Nanobody mutations against an oxidoreductase FAD/NAD(P)-binding domain

The target is an oxidoreductase FAD/NAD(P)-binding domain-containing protein from Pentapetalae.

Target sequence: MKKHIGMIAGGTGITPMLQIIEAILKNPDDSTQVSLIYANVSPDDILLKQKLDVLAASHPNLKIFYTVDNPSKNWMGGTGYISKDMVVKGLPGPSDDSLILVCGPPGMMKHISGDKAKDRSQGELTGLLKELGFTEEMVYKF

Starting nanobody, numbered sequentially along the chain: EVQLVESGGGVVQPGGSLRLSCVASRILSSNRQMAWYRQTPGNQRDWLATIITPKIKVYADSVKGRFTVSRDNAKNTVYLQMNSLRPEDTALYYCRDENDRYWGQGTLVTVSS

Computed backbone of the complex, before any changes:
Amino acid sequence: MKKHIGMIAGGTGITPMLQIIEAILKNPDDSTQVSLIYANVSPDDILLKQKLDVLAASHPNLKIFYTVDNPSKNWMGGTGYISKDMVVKGLPGPSDDSLILVCGPPGMMKHISGDKAKDRSQGELTGLLKELGFTEEMVYKF
Amino acid sequence: EVQLVESGGGVVQPGGSLRLSCVASRILSSNRQMAWYRQTPGNQRDWLATIITPKIKVYADSVKGRFTVSRDNAKNTVYLQMNSLRPEDTALYYCRDENDRYWGQGTLVTVSS
Repeated sequence: MKKHIGMIAGGTGITPMLQIIEAILKNPDDSTQVSLIYANVSPDDILLKQKLDVLAASHPNLKIFYTVDNPSKNWMGGTGYISKDMVVKGLPGPSDDSLILVCGPPGMMKHISGDKAKDRSQGELTGLLKELGFTEEMVYKF
Repeated sequence: EVQLVESGGGVVQPGGSLRLSCVASRILSSNRQMAWYRQTPGNQRDWLATIITPKIKVYADSVKGRFTVSRDNAKNTVYLQMNSLRPEDTALYYCRDENDRYWGQGTLVTVSS
């Protein structure tokens, strides 16, 4: 059983993540810890931010970290591409009890985990998650 | 390593239904990523559906709404329910543990009148 689910989303890649977040949170007996890093170009581009913030405020087992390339004047989240430091601080580390879900634009996928194979299977784990010690069984690419 | 045996293939008319089964050689944890693929001659295997966790299921656009993936942990079995079958669904169907690179022999589905 996975006790911790880490999520790395970019842009519209939030859609499958929100479905999973809501499924976990609607079951009060589900104590799965969920951590999300959500990357966008600017704060105005963050889809579903108000809903995500309400969910995180209401559920102690959900934590969200936003990062944007082009912050606004009052931006309080992270800035720039998802870095190793952000992953180490924001997501569970490699463990048999953890699963990292990745969904986003091709550049983000290549940087974070590597692309899916041409036959749409998961493909080789590369990138930032491999460098941090995650194995293929610890990562799922959408 | 987990060995997987697919079964339930056969010949069916367009619009018909089949349920495929995939029995694992040992008990799989409820969080193992289990997937179905299919292959026609001369082509790569196409991904169809994955159970990521007991509650999280994803489908390729080509089968969404017609195919349903499920699992019975007590029987160590993954299922693919295929409804509203079309001739283009004719293929060799494979079950896979996405955490393992093992491919079985598959089970043949033929959709023809």

All structures and outcomes here are computed predictions, and none comes from an experiment.

1. Q: In the starting design, the first baseline, T50 in CDR2 hydrogen-bonds to the target's Y140 and packs against it. What does T50R do?
A: The candidate is less likely to bind, by the model, and has no reliable pose. Arginine is probably too long for a place where the small threonine sits close against the tyrosine.

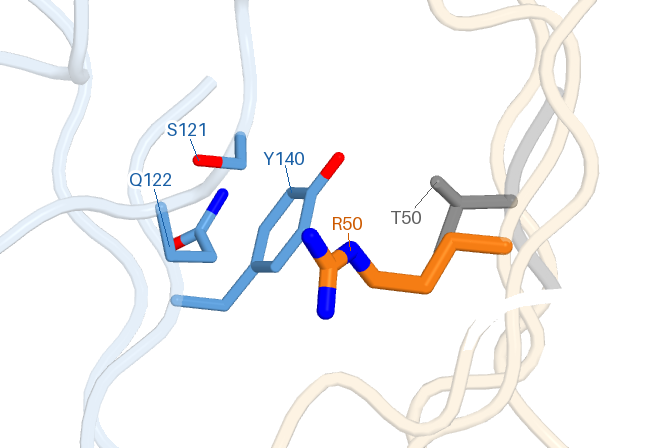
T50R beside target S121, Q122 and Y140, with the old side chain gray, the new one orange and target residues blue. Here and below, any dashes link polar atoms that lie close in one sampled model; the text goes by what most predictions agree on, which may be fewer bonds.

2. Q: N31 in CDR1 rests against the target's K2. How does N31Y compare?
A: Predicted affinity is about the same, so N31 stays. The tyrosine still touches K2, and also packs on target M1 and hydrogen-bonds to its backbone. Contacts at this end of the target chain may be too exposed to add much.

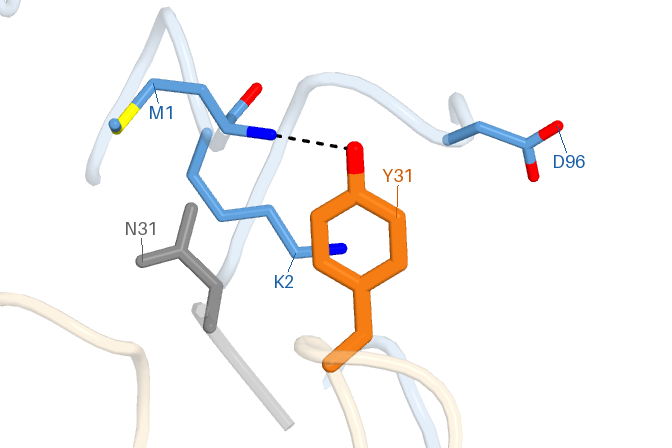
N31Y with target M1, K2 and D96.

3. Q: R96 in CDR3 only grazes the target's S121. What follows from R96Y?
A: The nanobody is predicted to bind worse, and the mutation is dropped. The model cannot place this candidate with confidence. A broad, rigid ring may fit poorly beside the target loop carrying S121.

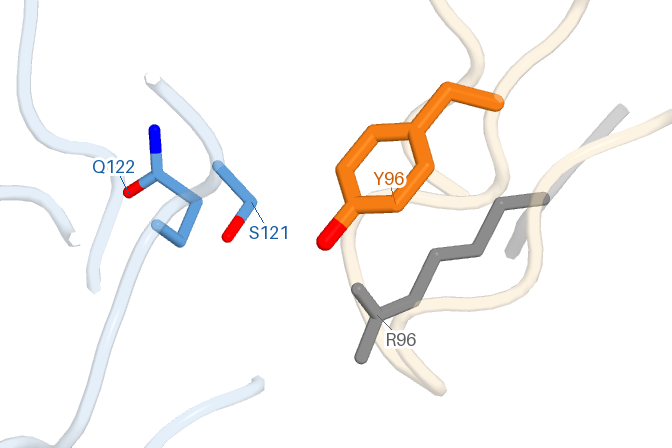
R96Y with target S121 and Q122.

4. Q: K55 in CDR2 makes only faint contact with the target's D30. What is the effect of K55R?
A: Predicted affinity is higher, and R55 joins the baseline. It packs on target M1 and D30 and forms a salt bridge with D30. The charge is unchanged, so arginine's longer reach and broader tip may be what helps.

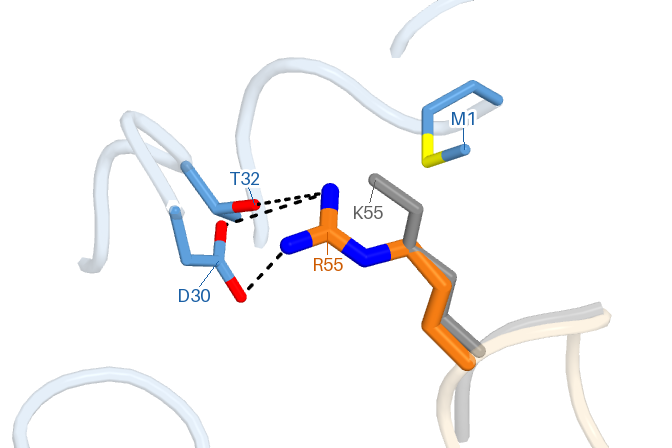
K55R with target M1, D30 and T32, the old binder laid onto the new pose.

5. Q: I56 in CDR2 lies against the target's hydrophobic I5 and I20. How does I56F fare?
A: It is predicted to bind more weakly, so I56 stays. Phenylalanine keeps those contacts and reaches target I24, while binder I52 gains contact with target F142. The added contacts do not explain the decline, though the ring may suit this patch less well in shape.

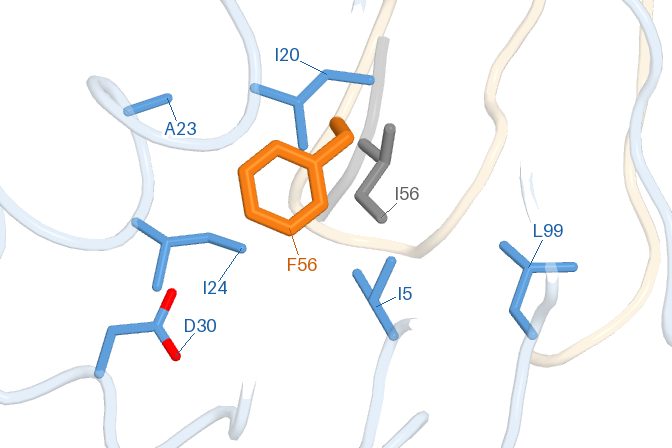
I56F with target I5, I20, A23, I24, D30 and L99.

6. Q: Binder T50 both packs on target Y140 and hydrogen-bonds to it. What happens with T50F?
A: The model rates the candidate less likely to bind and finds no dependable pose. Phenylalanine, like arginine, is much larger than threonine and lacks its hydroxyl. Either difference could be responsible, and T50 is retained.

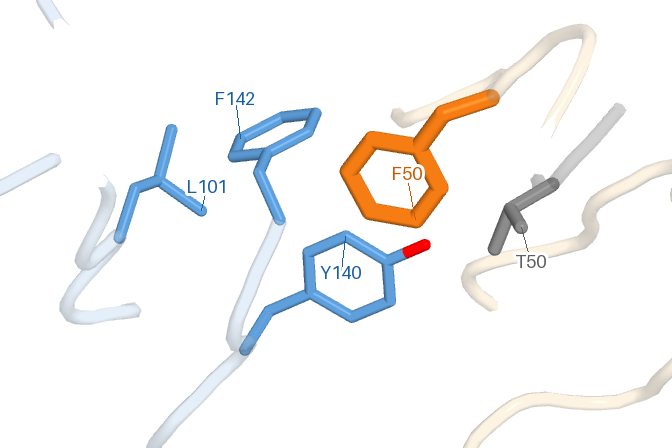
T50F with target L101, Y140 and F142.

7. Q: In the current baseline, binder R96 packs on target S121 and hydrogen-bonds to it. What does R96L do?
A: The candidate is predicted to bind far more tightly and becomes the baseline. Leucine keeps the packing without the hydrogen bond. Elsewhere, binder Y37 gains a hydrogen bond to target K116, binder N31 gains one to the backbone of target M1, and binder Q33 packs on target L99. Binder R32 loses its salt bridge with target E137, and Q33 its bond to the backbone of target V139. A compact, uncharged side chain may let the surrounding interface settle better than arginine or tyrosine does.

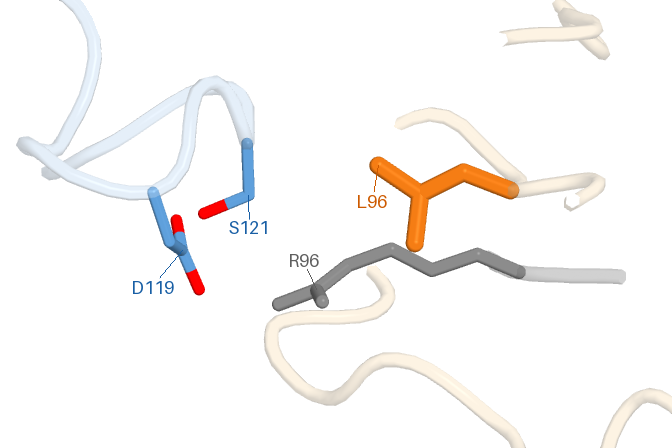
R96L with target D119 and S121.

8. Q: Binder I56 now packs on the target's I20 and I24. What comes of I56V, which removes a methyl group?
A: Predicted affinity is much lower, and the baseline stands. Valine touches the same target residues, but binder Q33 loses its packing on target Y140, while binder N99 picks up target E136. The local contacts do not account for so large a drop, which may reflect changes elsewhere in the modelled interface.

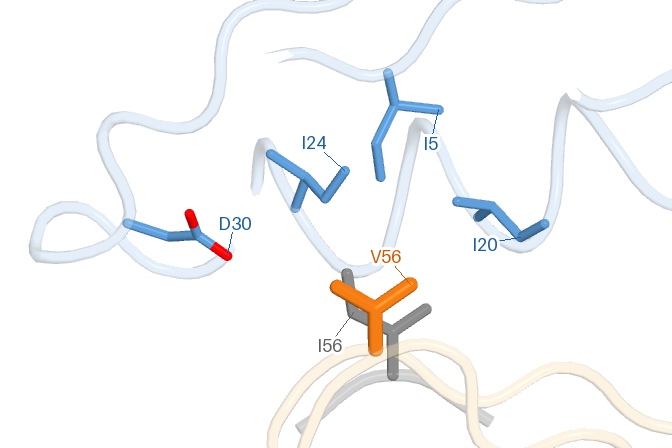
I56V with target I5, I20, I24 and D30.

9. Q: Binder R55 packs on target M1 in this baseline. How does R55H compare?
A: Predicted binding is essentially unchanged, and R55 stays. Histidine makes no consistent contact with the target, which suggests that touching M1 is worth little. The earlier salt bridge to target D30 is already absent from this baseline.

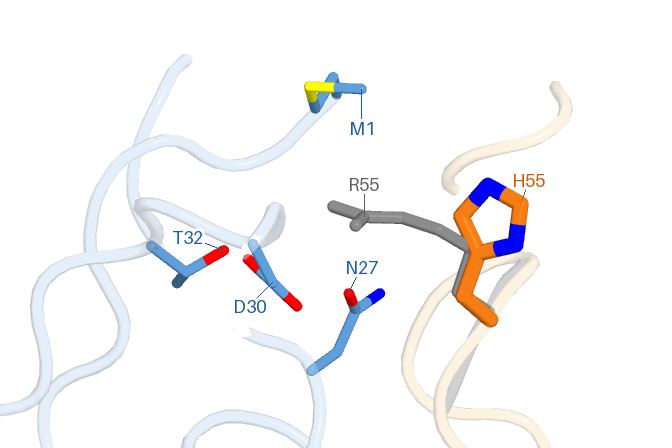
R55H with target M1, N27, D30 and T32.

10. Q: Binder I56 packs on target I20 and I24, while R101 in CDR3 touches target G123 and forms a salt bridge with target E136. What do I56M and R101E do together?
A: The pair is predicted to bind far worse, yields no trustworthy pose and is discarded. Glutamate could repel E136, and flexible methionine could fit the hydrophobic patch poorly. Neither mutation is tested alone, so their effects cannot be separated.

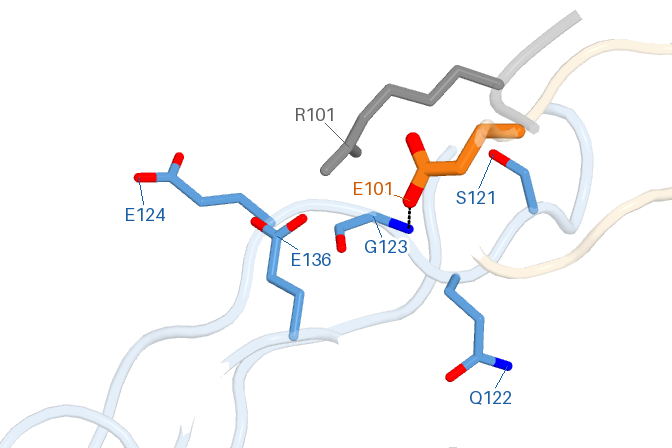
R101E with target S121, Q122, G123, E124 and E136.

11. Q: K57 in CDR2 just brushes target Q19, and binder R101 still contacts target G123 and E136. What is the result of K57S with R101K?
A: This candidate is predicted to bind better, and both mutations enter the baseline. S57 also just brushes Q19, while K101 gives up the arginine's contacts and only grazes target D119. The contacts offer no explanation, and neither mutation can be credited alone. The salt bridge to E136 does appear dispensable.

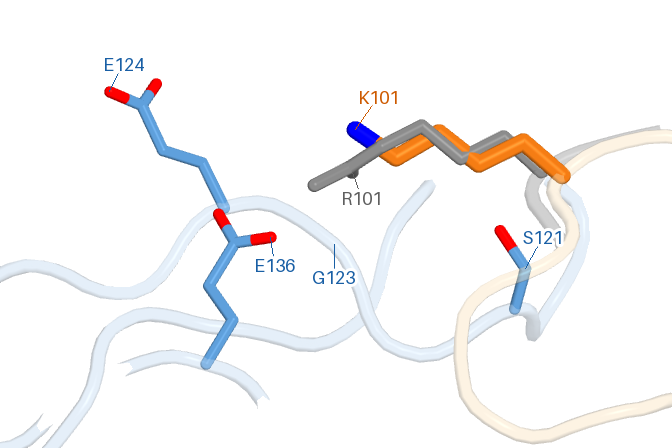
R101K with target S121, G123, E124 and E136.

12. Q: Q33 in CDR1 packs on the target's L99 and Y140. How does Q33K fare?
A: It is much less likely to bind, by the model, so Q33 stays. Lysine keeps Y140 and hydrogen-bonds to the backbone of target E137, but leaves L99. Binder Y37 and Q44 gain contacts with target R120, yet Y37 loses its bond to target K116, binder I52 leaves target I20, and binder W103 stops packing on target D119. A charge beside this hydrophobic surface may unsettle the wider interface.

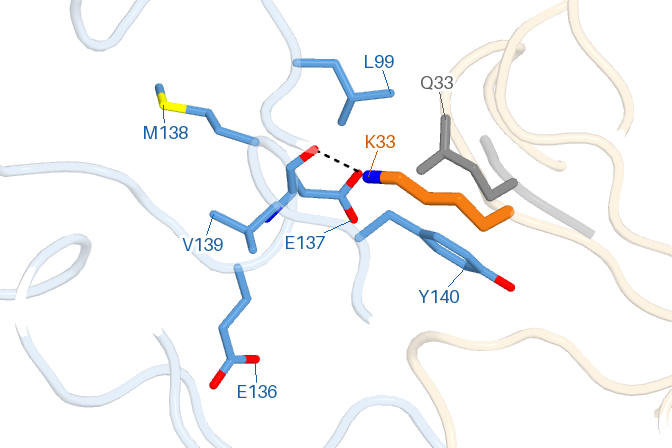
Q33K with target L99, E136, E137, M138, V139 and Y140.

13. Q: With S57 and K101 in place, binder R55 still rests on target M1. What does R55H do in this setting?
A: Predicted affinity holds about level, and the baseline is kept. Histidine makes only marginal contact with M1, again suggesting that this contact contributes little.

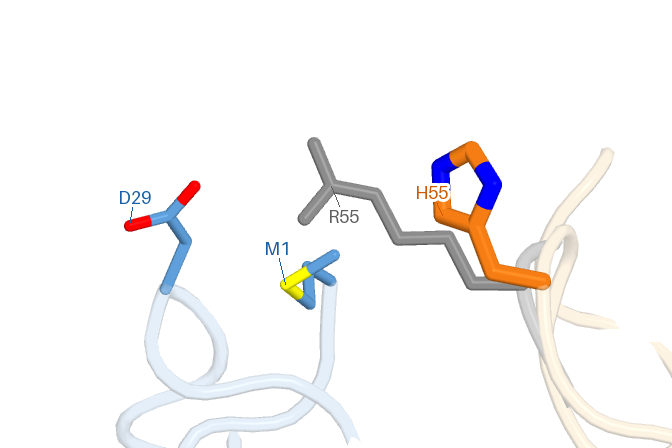
R55H with target M1 and D29.

14. Q: V58 in CDR2 packs on the target's P16, Q19, I20 and F142. What follows from V58D?
A: The candidate is predicted to bind about as well, and V58 stays. The pose shifts, with aspartate hydrogen-bonding to target Y140 and packing on Y140 and F142. Binder Y37 loses its bonds to target K116 and R120, and binder Q33 trades target L99 for the backbone of target V139. Binder N31 and W47 gain contact with target K2 and R120, respectively. The gains and losses may roughly cancel.

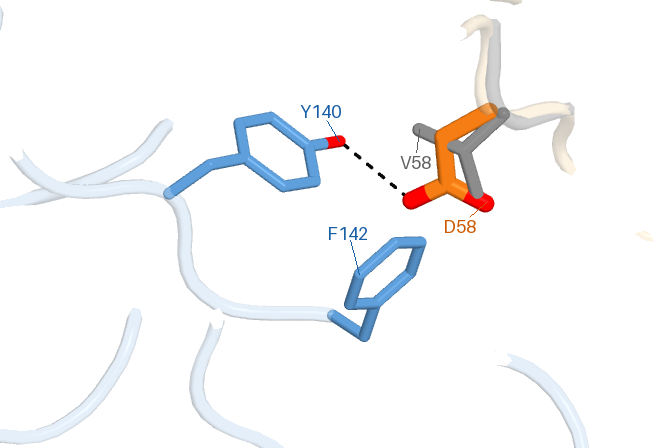
V58D with target Y140 and F142, the old binder laid onto the new pose.

15. Q: Binder L96 packs on target S121. What is the effect of L96R on the present baseline?
A: Predicted affinity is far lower, so leucine remains. Arginine hydrogen-bonds to S121, binder Q44 bonds to target R120, and binder R55 regains its salt bridge with target D30. However, binder Q33, Y37 and W47 lose their respective contacts with target L99, K116 and F142. This mirrors candidate 7 and suggests that position 96 matters through how the rest of the nanobody sits.

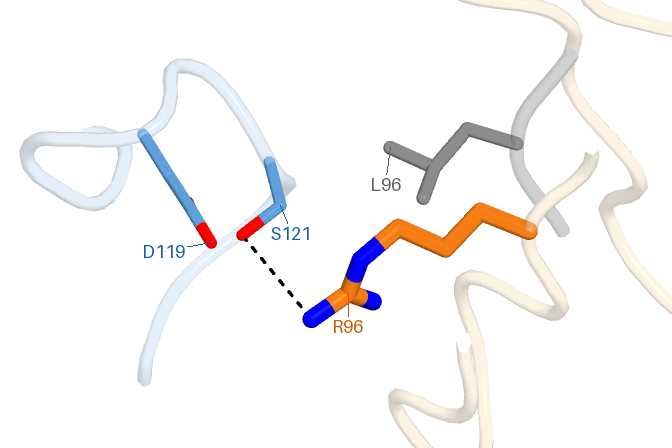
L96R with target D119 and S121.

16. Q: Binder T50 still packs on and hydrogen-bonds to target Y140. What happens with T50I, another beta-branched residue?
A: The nanobody is predicted to bind much more weakly, and T50 is kept. Isoleucine packs on Y140 but cannot make the hydrogen bond, and binder Q33 loses both Y140 and target L99. New packing by binder I52 on target L99 and L101, and by binder I56 on target A23, does not compensate. With the arginine and phenylalanine results, this suggests a need for a small side chain with a hydroxyl.

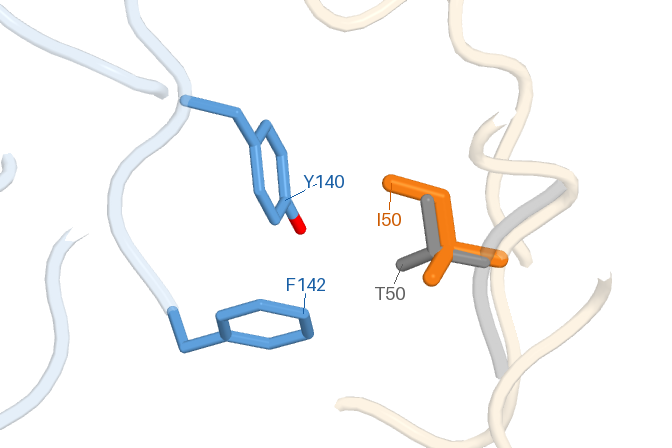
T50I with target Y140 and F142.

17. Q: I52 in CDR2 contacts the target's I20 and Y140. What does I52G do?
A: The model makes this candidate far less likely to bind and gives it no reliable pose, so I52 stays. Glycine removes a hydrophobic side chain that spans a target helix and strand, probably leaving a gap and perhaps loosening CDR2.

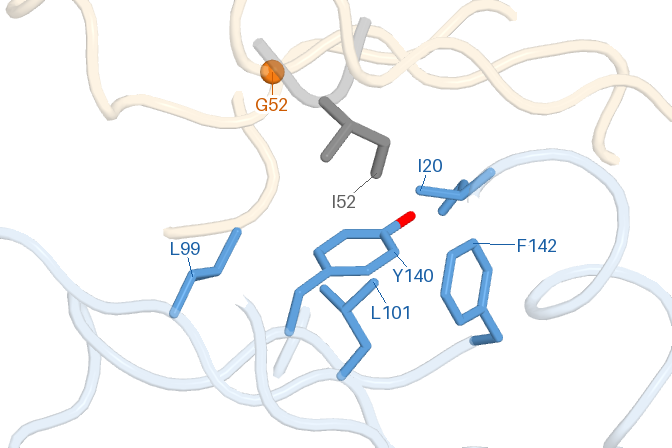
I52G with target I20, L99, L101, Y140 and F142.

18. Q: Binder I56 packs on target I20 and I24. How does I56V fare now that the baseline carries S57 and K101?
A: There is little change in predicted affinity, and I56 is retained. Valine packs on target I20 and A23, and binder K101 gains a salt bridge with target E136. The contrast with candidate 8 suggests that valine's cost depends on the surrounding sequence or the modelled pose.

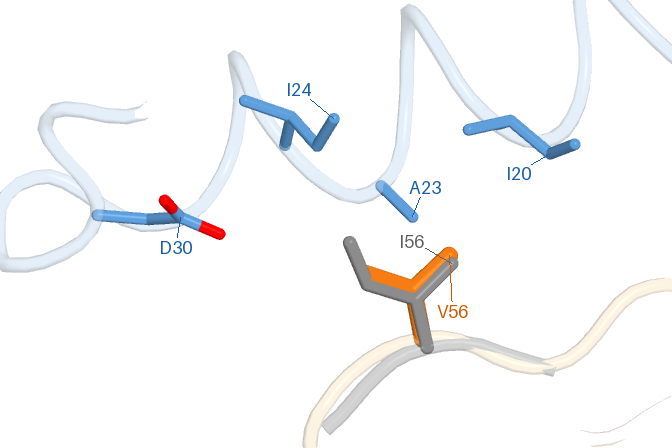
I56V with target I20, A23, I24 and D30.

The best design overall is candidate 11, which carries K55R, K57S, R96L and R101K. It is predicted to bind far better than the starting nanobody, although confidence in its modelled interface is only moderate.

Final sequence: EVQLVESGGGVVQPGGSLRLSCVASRILSSNRQMAWYRQTPGNQRDWLATIITPRISVYADSVKGRFTVSRDNAKNTVYLQMNSLRPEDTALYYCLDENDKYWGQGTLVTVSS

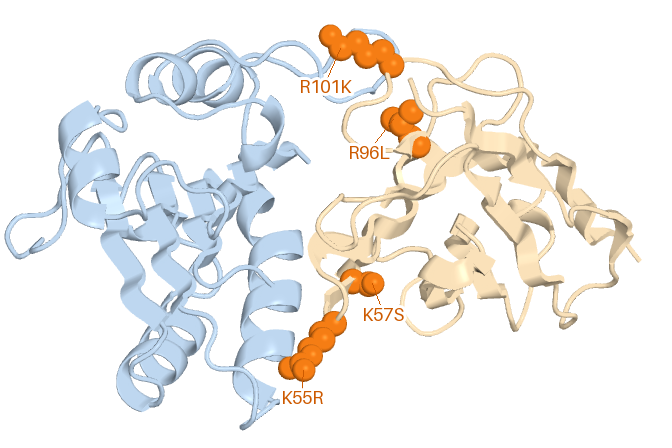
The whole final complex, with the target pale blue, the binder pale orange and side chains that differ from the start as orange spheres.

The predictions favor a binder that covers target Y140 and the neighboring hydrophobic surface at I20, I24, L99 and F142. Around Y140, they favor threonine at binder position 50 for its hydrogen bond, neutral glutamine at 33 and hydrophobic isoleucine at 52. Isoleucine is the safest choice at 56, against the target helix. Valine at 58 packs nearby, though aspartate is tolerated in a shifted pose.

Beside the target loop from K116 to S121, the model prefers compact, uncharged leucine at binder position 96, with framework residues Y37, R45 and W103 making further contacts. Arginine beats lysine at 55, but histidine does about as well as arginine in later baselines. S57 and K101 are favored only as a tested pair.

The predictions argue against larger side chains without a hydroxyl at binder position 50, lysine at 33, glycine at 52, phenylalanine at 56, arginine or tyrosine at 96, and I56M combined with R101E. An added contact is not enough by itself, since several candidates gain one while predicted affinity falls or stays level.